# Editing a minibinder against UPF0235 protein GX616_19675

The target is UPF0235 protein GX616_19675, from Planctomycetota.

Target sequence: MIQLSQQGDDVLLPVKVVPKSSRDKIVGELDGALKITVAAAPEKGAANDAVCKLLAKALGLRASQVTVETGHGSPRKTIRISGVSLDTVCGGLPIGKT

Starting binder sequence: MSKEEFRRRVIEYIREWLELAYEELAEEAGISVEDVDDVKEEVEKALVEIVEEYENEGNYGDLEDVQNELVVEVFDRLEEYLKERKRRKEEENQ

Computed backbone of the complex, before any changes:
Amino acid sequence: MIQLSQQGDDVLLPVKVVPKSSRDKIVGELDGALKITVAAAPEKGAANDAVCKLLAKALGLRASQVTVETGHGSPRKTIRISGVSLDTVCGGLPIGKT
Amino acid sequence: MSKEEFRRRVIEYIREWLELAYEELAEEAGISVEDVDDVKEEVEKALVEIVEEYENEGNYGDLEDVQNELVVEVFDRLEEYLKERKRRKEEENQ
């Protein structure tokens, strides 16, 4: 189960990023985090941009609503998603709820 | 920062990215989970070699810049090893 948390009007989402994959995709749960692949190189700025864009698209949000909170230089990141509830994020992502 | 600490931080940074990548990228390449350990061993050797070559050139840059440069080189080697393993499996099946 992904260890999501609500912080005011924001959701904090732990992710684990695999770079240089064949495509950008949301894979599923890995040890309490959302596993994401990106084609981008494992460079700090490129991978961060790719992750945030992928999540914003998946949730139907504006790019400004999805940012990296921690782990800017790490494959293990916390993403801040603004203006949404836990239920909205859980319903929009493949995070083990059926 | 000492040369030893610089080296350690470069290697740890690259290993952090690799730790999550092995199984996922091997799966994309059609390499079995049982064969992933061999890929890990080869990439670890390449990581050490790449860092040592950088050190032997004597060109120490900012830590973050070096981390970003060398992690790309290591991932290029991982991609090469995965492609070679896929090619060998295809030849065996012909």

All structures and binding outcomes here are computed predictions, untested by experiment.

## p.Trp17Phe + p.Ala21Asn

In the binder's first helix, Trp17 rests against target Pro19, Pro42, Ser74 and Pro75, while Ala21 grazes target Val18. Predicted binding with p.Trp17Phe + p.Ala21Asn worsens sharply, so the starting design stays.

No reliable model of the complex emerges. A smaller ring may cover the prolines less well, or asparagine may crowd the space alanine occupied, but this pair cannot separate the two effects.

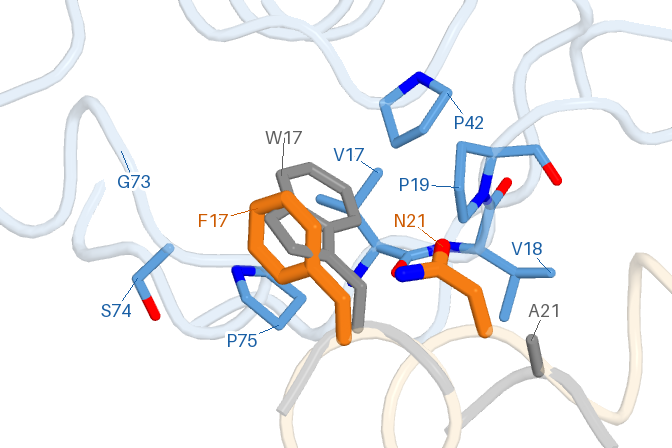
The p.Trp17Phe + p.Ala21Asn variant is laid onto the earlier pose, with old side chains gray, new ones orange, and target residues including Val18, Pro19, Pro42 and Pro75 blue. Dashes in these pictures mark polar contacts in a single prediction; some don't hold up in repeat predictions, and the text doesn't count them.

## p.Glu16Asp + p.Val72Ser

Binder Glu16 hydrogen-bonds to target Ser74, touches Pro75 and forms a salt bridge with Arg76. Val72, in the binder's third helix, lies against target Pro42 and Glu43. Modelled binding by this variant surpasses that of the starting design, and both edits are carried forward.

Asp16 keeps the target's Pro75 and Arg76 but lets go of Ser74, and Ser72 touches only target Glu43. Binder Leu20 also parts from target Pro75 and Arg76. These losses do not explain the gain, though serine may suit a charged neighbour better than valine does.

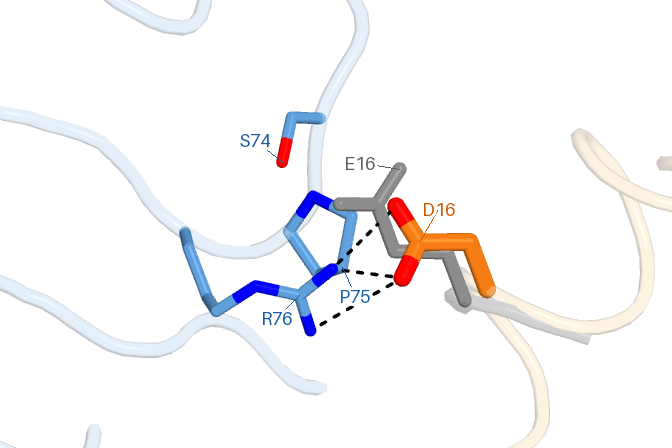
The p.Glu16Asp edit appears beside target Ser74, Pro75 and Arg76.

## p.Leu25Glu + p.Glu64Lys + p.Phe75Leu

Binder Leu25 contacts target Val18 and Ser21, Glu64 just reaches target Lys44, and Phe75 covers target Pro19, Lys20 and Pro42. Judged against the best design so far, this variant's predicted hold on the target is far looser, and it is set aside.

Its placement is uncertain, and any of the edits could be responsible. Glutamate brings charge to a nonpolar contact, lysine faces another lysine, and leucine removes a flat aromatic surface.

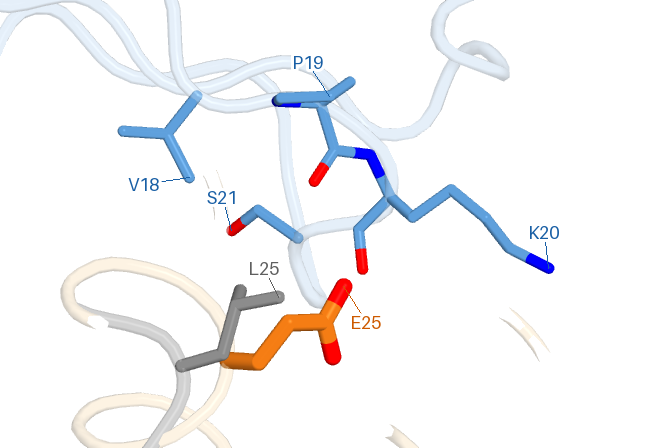
The p.Leu25Glu edit is overlaid on the earlier pose near target Val18 and Ser21.

## p.Asn68Ser + p.Asp76Ala + p.Glu79His

Binder Asn68 touches target Glu43 and hydrogen-bonds to the backbone of Lys44. Binder Asp76 and Glu79 each form a salt bridge with target Lys20. Computed binding with these edits improves, and all three are kept.

Ser68 only brushes target Glu43, Ala76 has no lasting partner, and His79 hydrogen-bonds to the backbone of target Lys20. Binder Trp17 gains contact with target Val17. Exposed salt bridges often contribute little because water competes for the charges, so the new contacts may outweigh their loss.

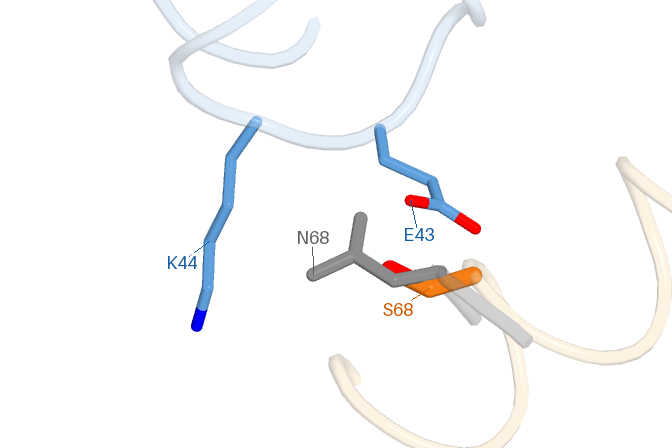
The p.Asn68Ser edit is shown with target Glu43 and Lys44.

## p.Phe75Tyr

This edit adds a hydroxyl to binder Phe75, whose ring now lies against target Pro19 and Lys20. Predicted binding by the variant trails far behind that of the best design so far, so phenylalanine stays.

Tyrosine touches the same residues, but binder Trp17 loses its contacts with target Val17 and Gly73, including a hydrogen bond to the Gly73 backbone. Accommodating the hydroxyl may shift the binder, with the cost appearing on another helix.

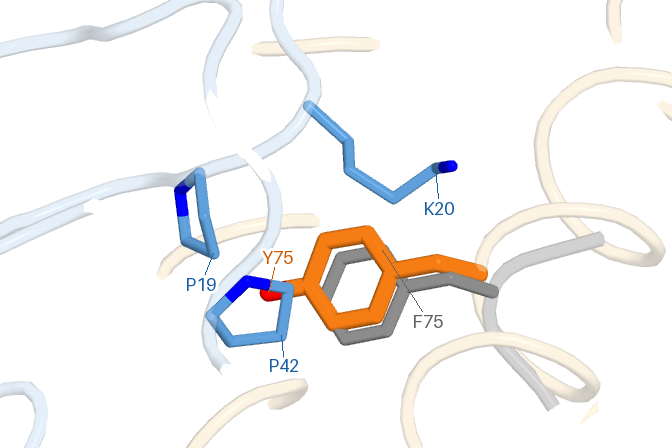
The p.Phe75Tyr edit is shown among target Pro19, Lys20 and Pro42.

## p.Tyr13Asn + p.Glu24Thr + p.Ala26Gly

Binder Tyr13 skims target Pro42 and Gly73, and Ala26 has no steady partner. Binder Glu24 contacts target Val18, Lys35 and Thr37, forming a salt bridge with the lysine. Judged against the best design so far, this variant's modelled hold is firmer, and all three edits carry forward.

Asn13 hydrogen-bonds to the backbone of target Gly73, Thr24 touches target Val18 and hydrogen-bonds to Lys35, and Gly26 remains unengaged. Elsewhere, binder Leu20 gains target Val18, Ser72 settles against target Glu43, and Ser68 bonds to the backbone of target Lys44. Smaller side chains may allow closer seating, though no single edit can take the credit.

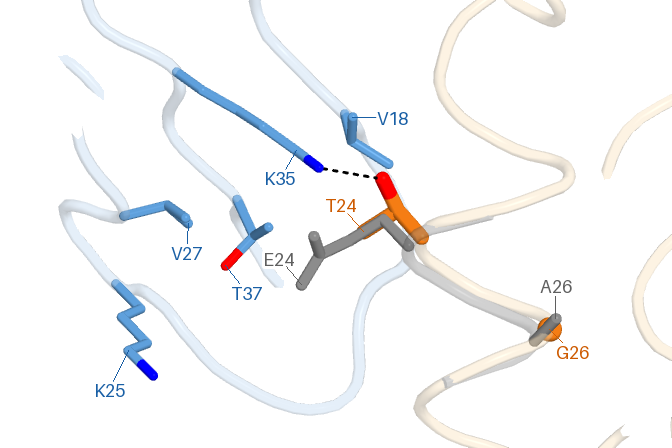
The p.Glu24Thr + p.Ala26Gly edits appear with target Val18, Lys35 and Thr37.

## p.Leu25Lys + p.Glu28Lys + p.Glu64Arg

Binder Leu25 sits against target Val18 and Ser21, Glu28 hydrogen-bonds to target Ser21 and Ser22, and Glu64 now forms a salt bridge with target Lys44. Expected binding with these edits worsens greatly, and none is kept.

The variant has no dependable pose. Plausibly, lysine cannot accept the hydrogen bonds that Glu28 did, charge suits the Leu25 site poorly, and arginine repels target Lys44.

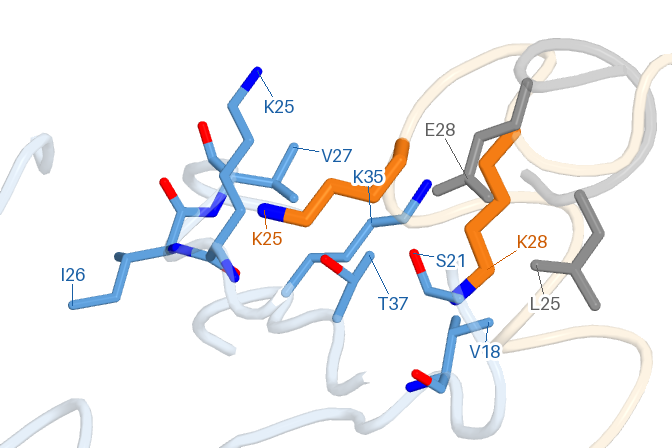
The p.Leu25Lys + p.Glu28Lys edits are overlaid on the earlier pose near target Val18, Ser21, Lys25 and Lys35.

## p.Leu20Tyr + p.Glu64His + p.His79Asn

Binder Leu20 nestles against target Lys16, Val18 and Leu30, Glu64 pairs with target Lys44, and His79 bonds to the backbone of target Lys20. Computed binding by this variant falls far short of that of the best design so far, which stands.

The new contacts cannot be read with confidence. Tyrosine may be too bulky for the leucine's site, and the other edits may weaken polar contacts along the third helix.

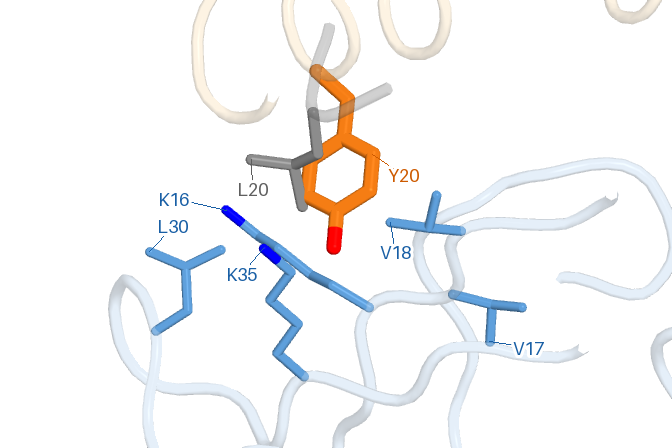
The p.Leu20Tyr edit is shown near target Lys16, Val18 and Leu30.

## p.Trp17Phe

This edit now comes alone. Binder Trp17 spans target Val17, Pro19, Pro42, Gly73, Ser74 and Pro75, and hydrogen-bonds to the Gly73 backbone. Compared with the best design so far, the variant's predicted hold is much looser, so tryptophan stays.

Phe17 reaches only target Pro19 and Pro75. Binder Ser72 gains target Pro42, but Ser68 loses its bond to target Lys44. Tryptophan probably matters both for its broad surface and for its ring NH, a hydrogen-bond donor that phenylalanine lacks.

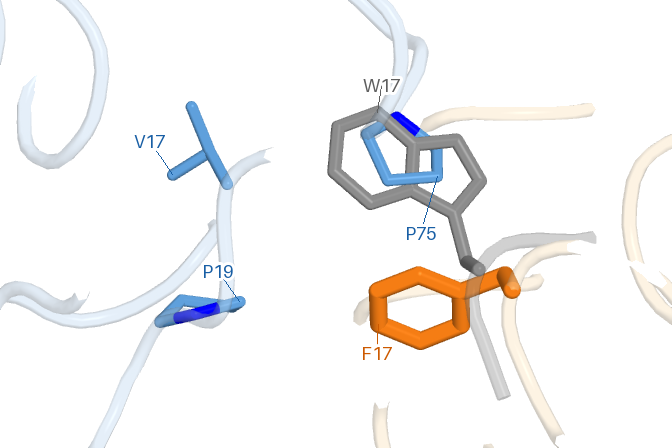
The p.Trp17Phe edit is shown with the old binder laid onto the new pose, beside target Val17, Pro19 and Pro75.

## p.Phe75His

Histidine replaces the binder ring that leans on target Pro19 and Lys20. Modelled binding with p.Phe75His worsens steeply, and the edit is dropped.

No trustworthy pose shows what histidine touches. Taken with the tyrosine result, this suggests that being aromatic is not enough here and that the site prefers a wholly nonpolar ring.

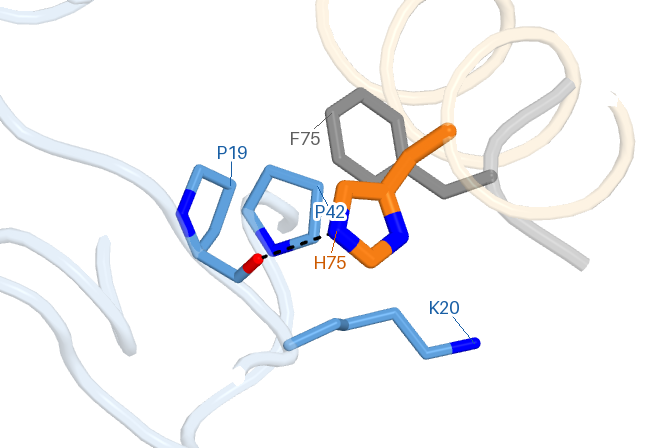
The p.Phe75His edit appears with target Pro19, Lys20 and Pro42.

## p.Val71Phe + p.Ala76Gly

Binder Val71 touches target Pro42, while Ala76 makes no persistent contact. Predicted binding by this variant lags far behind that of the best design so far, and both edits are discarded.

With the complex unresolved, the cause is open. Phenylalanine may overfill the space beside the proline, and glycine's flexibility may destabilize the third helix.

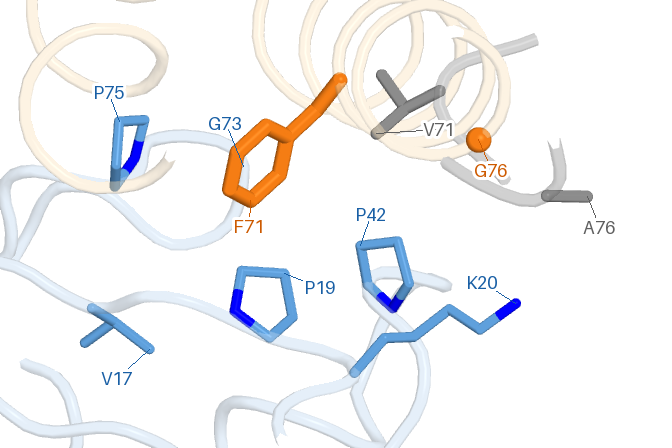
The p.Val71Phe + p.Ala76Gly edits are shown near target Pro19, Lys20, Pro42 and Gly73.

## p.Glu28His + p.Ser68His

Binder Glu28 hydrogen-bonds to target Ser21 and Ser22, including the latter's backbone, and Ser68 bonds to the backbone of target Lys44. Judged against the best design so far, this variant's computed hold is far looser, so neither edit stays.

The binder cannot be placed reliably. Rigid histidine rings may be unable to reproduce the bonding geometry of a long carboxylate or a small hydroxyl.

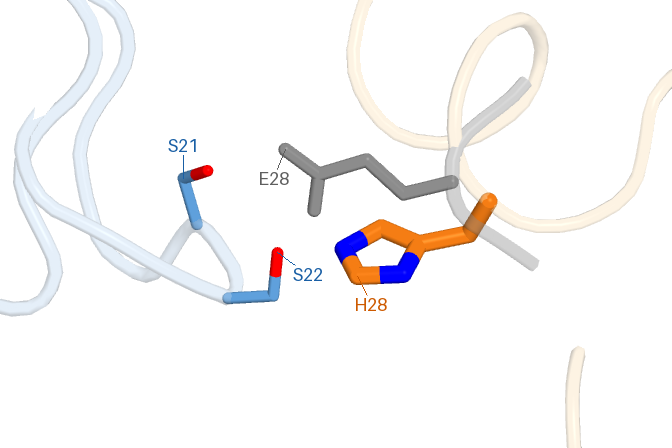
The p.Glu28His edit is overlaid on the earlier pose beside target Ser21 and Ser22.

## p.Glu28Leu + p.Glu64Pro

These edits replace the binder glutamates that engage target Ser21 and Ser22 and target Lys44, respectively. Binding with the pair is predicted to worsen severely, and the design is unchanged.

No convincing pose results. Leucine's side chain cannot hydrogen-bond to the serines, while proline removes a charge and tends to disrupt helices, so either could account for the loss.

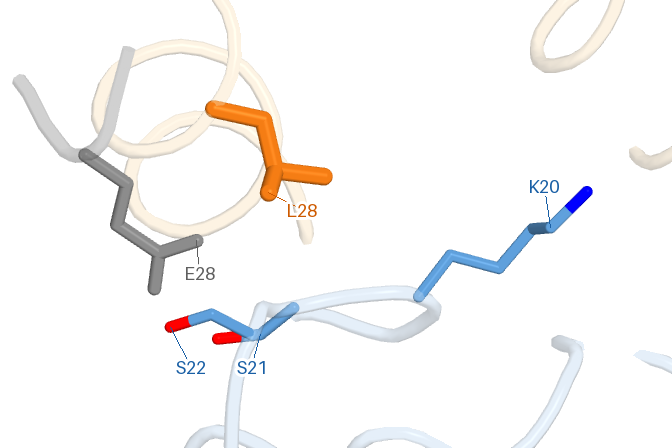
The p.Glu28Leu edit is laid onto the earlier pose near target Lys20, Ser21 and Ser22.

## p.Glu19Asp + p.Ala21His + p.Phe75Met

Binder Glu19 and Ala21 make only glancing contact with target Arg76 and Val18, respectively, while Phe75 rests on target Pro19 and Lys20. Modelled binding by this variant trails that of the best design so far by a wide margin, and it is dropped.

Its contacts are uncertain. Methionine is nonpolar but may be a poor substitute for a flat ring, and histidine may need more room than the alanine site offers.

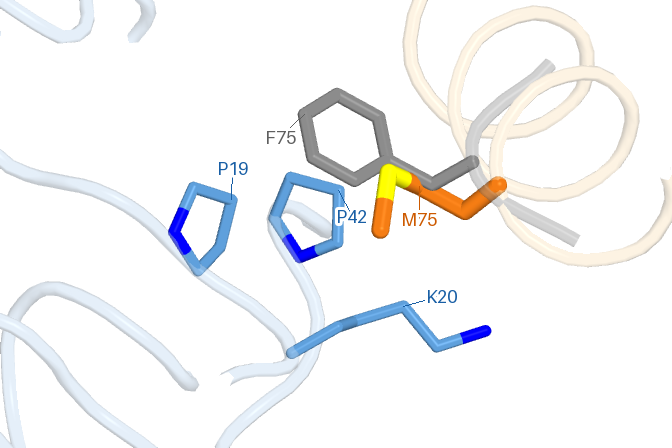
The p.Phe75Met edit is overlaid on the earlier pose with target Pro19, Lys20 and Pro42.

## p.Asp16Asn + p.Leu20Tyr + p.Glu28Leu

Binder Asp16 touches target Pro75 and pairs with Arg76, Leu20 meets target Lys16, Val18 and Leu30, and Glu28 bonds to target Ser21 and Ser22. Relative to the best design so far, this variant's expected hold is much looser, and no edit is retained.

The model settles on no clear arrangement. Removing the charge that faces target Arg76 may contribute. The other two edits have each appeared in an earlier losing variant, but never alone.

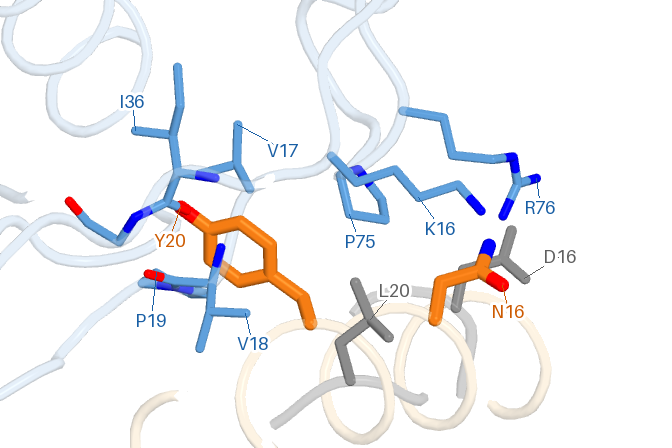
The p.Leu20Tyr + p.Asp16Asn edits are laid onto the earlier pose near target Lys16, Val18, Pro75 and Arg76.

## p.Ala21Ser

Binder Ala21, which lightly touches target Val18, gains a hydroxyl. Predicted binding with p.Ala21Ser improves, and the edit is carried forward.

The new serine grazes target Val18 and Pro19. The larger change is next door, where binder Leu20 trades target Val18 and Leu30 for Pro75 and Arg76. Serine's own contacts hardly explain the gain, which may come from a subtle reseating of the first helix.

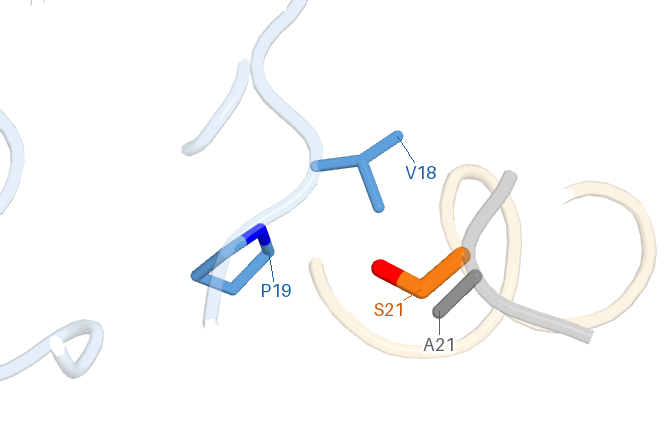
The p.Ala21Ser edit appears beside target Val18 and Pro19.

## p.Asn13Ser + p.Glu19Ala + p.Thr24Leu

Binder Asn13 bonds to the backbone of target Gly73, Glu19 just reaches target Arg76, and Thr24 touches target Val18 while bonding to Lys35. Computed binding by this variant falls far below that of the best design so far, so it is set aside.

There is no secure pose to inspect. Serine may be too short to reach the target backbone, and leucine lacks threonine's hydroxyl, so hydrogen bonds could be lost at both sites.

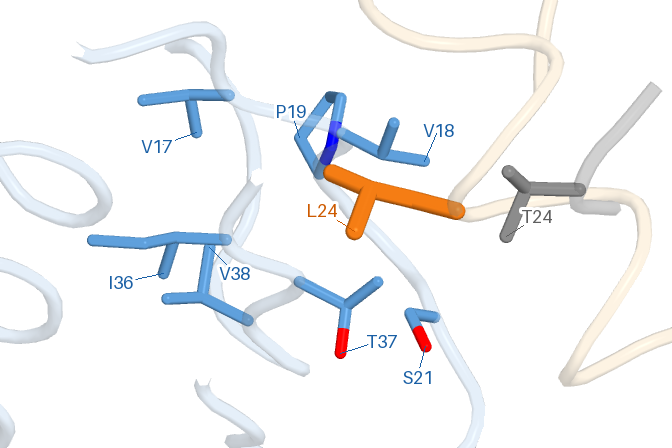
The p.Thr24Leu edit is overlaid on the earlier pose near target Val18 and Thr37.

## p.Trp17Val + p.Leu25Asn + p.Glu28Tyr

Binder Trp17 lies among target Pro19, Pro42 and Pro75 and bonds to Gly73. Binder Leu25 contacts target Val18 and Ser21, and Glu28 engages target Ser21 and Ser22. Judged against the best design so far, this variant's modelled hold is far looser, and the edits are discarded.

The bound arrangement is unclear. Since even phenylalanine falls short in place of Trp17, the much smaller valine is a likely cause, though the other edits may add to the loss.

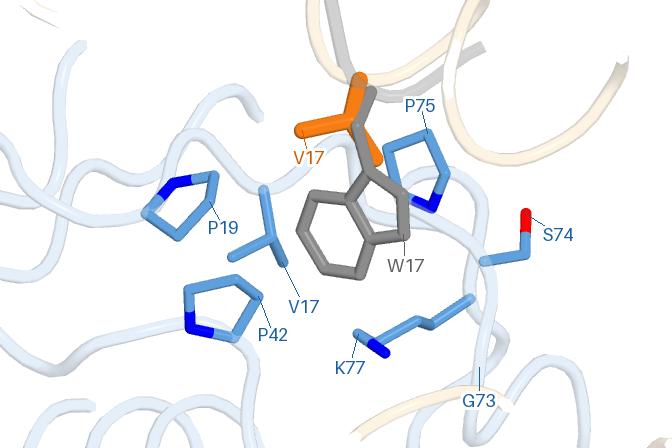
The p.Trp17Val edit is shown among target Pro19, Pro42, Gly73 and Pro75.

## p.Ser21Val + p.Val71Ile

Binder Ser21 skims target Val18 and Pro19, and Val71 sits against target Pro42. Predicted binding with these edits worsens greatly, and neither is kept.

No reliable complex is obtained. Each edit adds only a little bulk, which suggests that at least one of these sites has little room to spare.

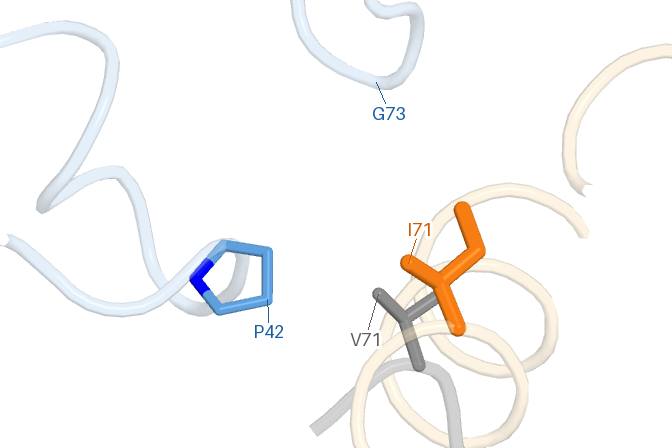
The p.Val71Ile edit appears with target Pro42 and Gly73.

## The resulting design

The best design overall is the p.Ala21Ser variant, whose predicted binding is far better than that of the start and whose interface is modelled with confidence. In full, it carries p.Tyr13Asn + p.Glu16Asp + p.Ala21Ser + p.Glu24Thr + p.Ala26Gly + p.Asn68Ser + p.Val72Ser + p.Asp76Ala + p.Glu79His.

Final binder sequence: MSKEEFRRRVIENIRDWLELSYETLGEEAGISVEDVDDVKEEVEKALVEIVEEYENEGNYGDLEDVQSELVSEVFARLHEYLKERKRRKEEENQ

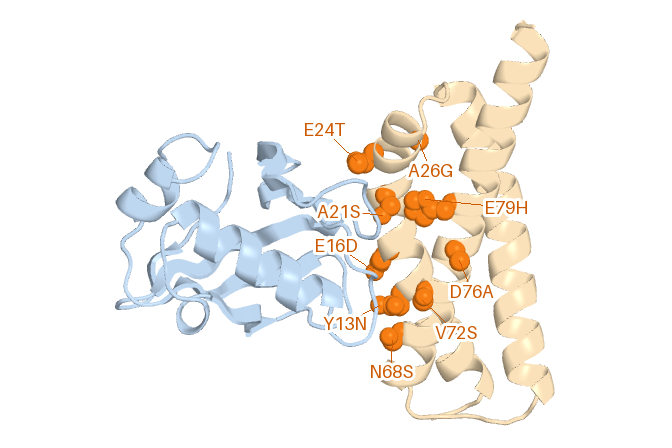
The whole final complex shows the target in pale blue and the binder in pale orange, with side chains that differ from the start as orange spheres.

## What this target wants from a binder

The predictions favor a nonpolar centre over the target's prolines, built on binder Trp17 and Phe75. Single edits give the clearest evidence here: phenylalanine at position 17, or tyrosine or histidine at 75, sharply weakens predicted binding. Binder Leu20, Leu25 and Val71 extend this surface with aliphatic side chains. At binder position 21, serine is favored over alanine, while larger residues appear only in losing combinations.

Around that centre, the predictions favor polar side chains that reach the target's backbone. Binder Asn13, Glu28, Ser68 and His79 bond to target Gly73, Ser22, Lys44 and Lys20, respectively. Short polar residues complete the rim, with binder Asp16 beside target Pro75, Thr24 bonding to target Lys35, and Ser72 to target Glu43. These preferences come from combined edits and are less certain individually. The starting salt bridges to target Lys20 and Lys35 appear dispensable.

The predictions argue against shrinking binder Trp17 or making the Phe75 ring polar. More tentatively, they disfavor replacing binder Glu28, putting polar or charged residues at 25, placing positive charge at 64 opposite target Lys44, and adding bulk at binder positions 20, 21 and 71.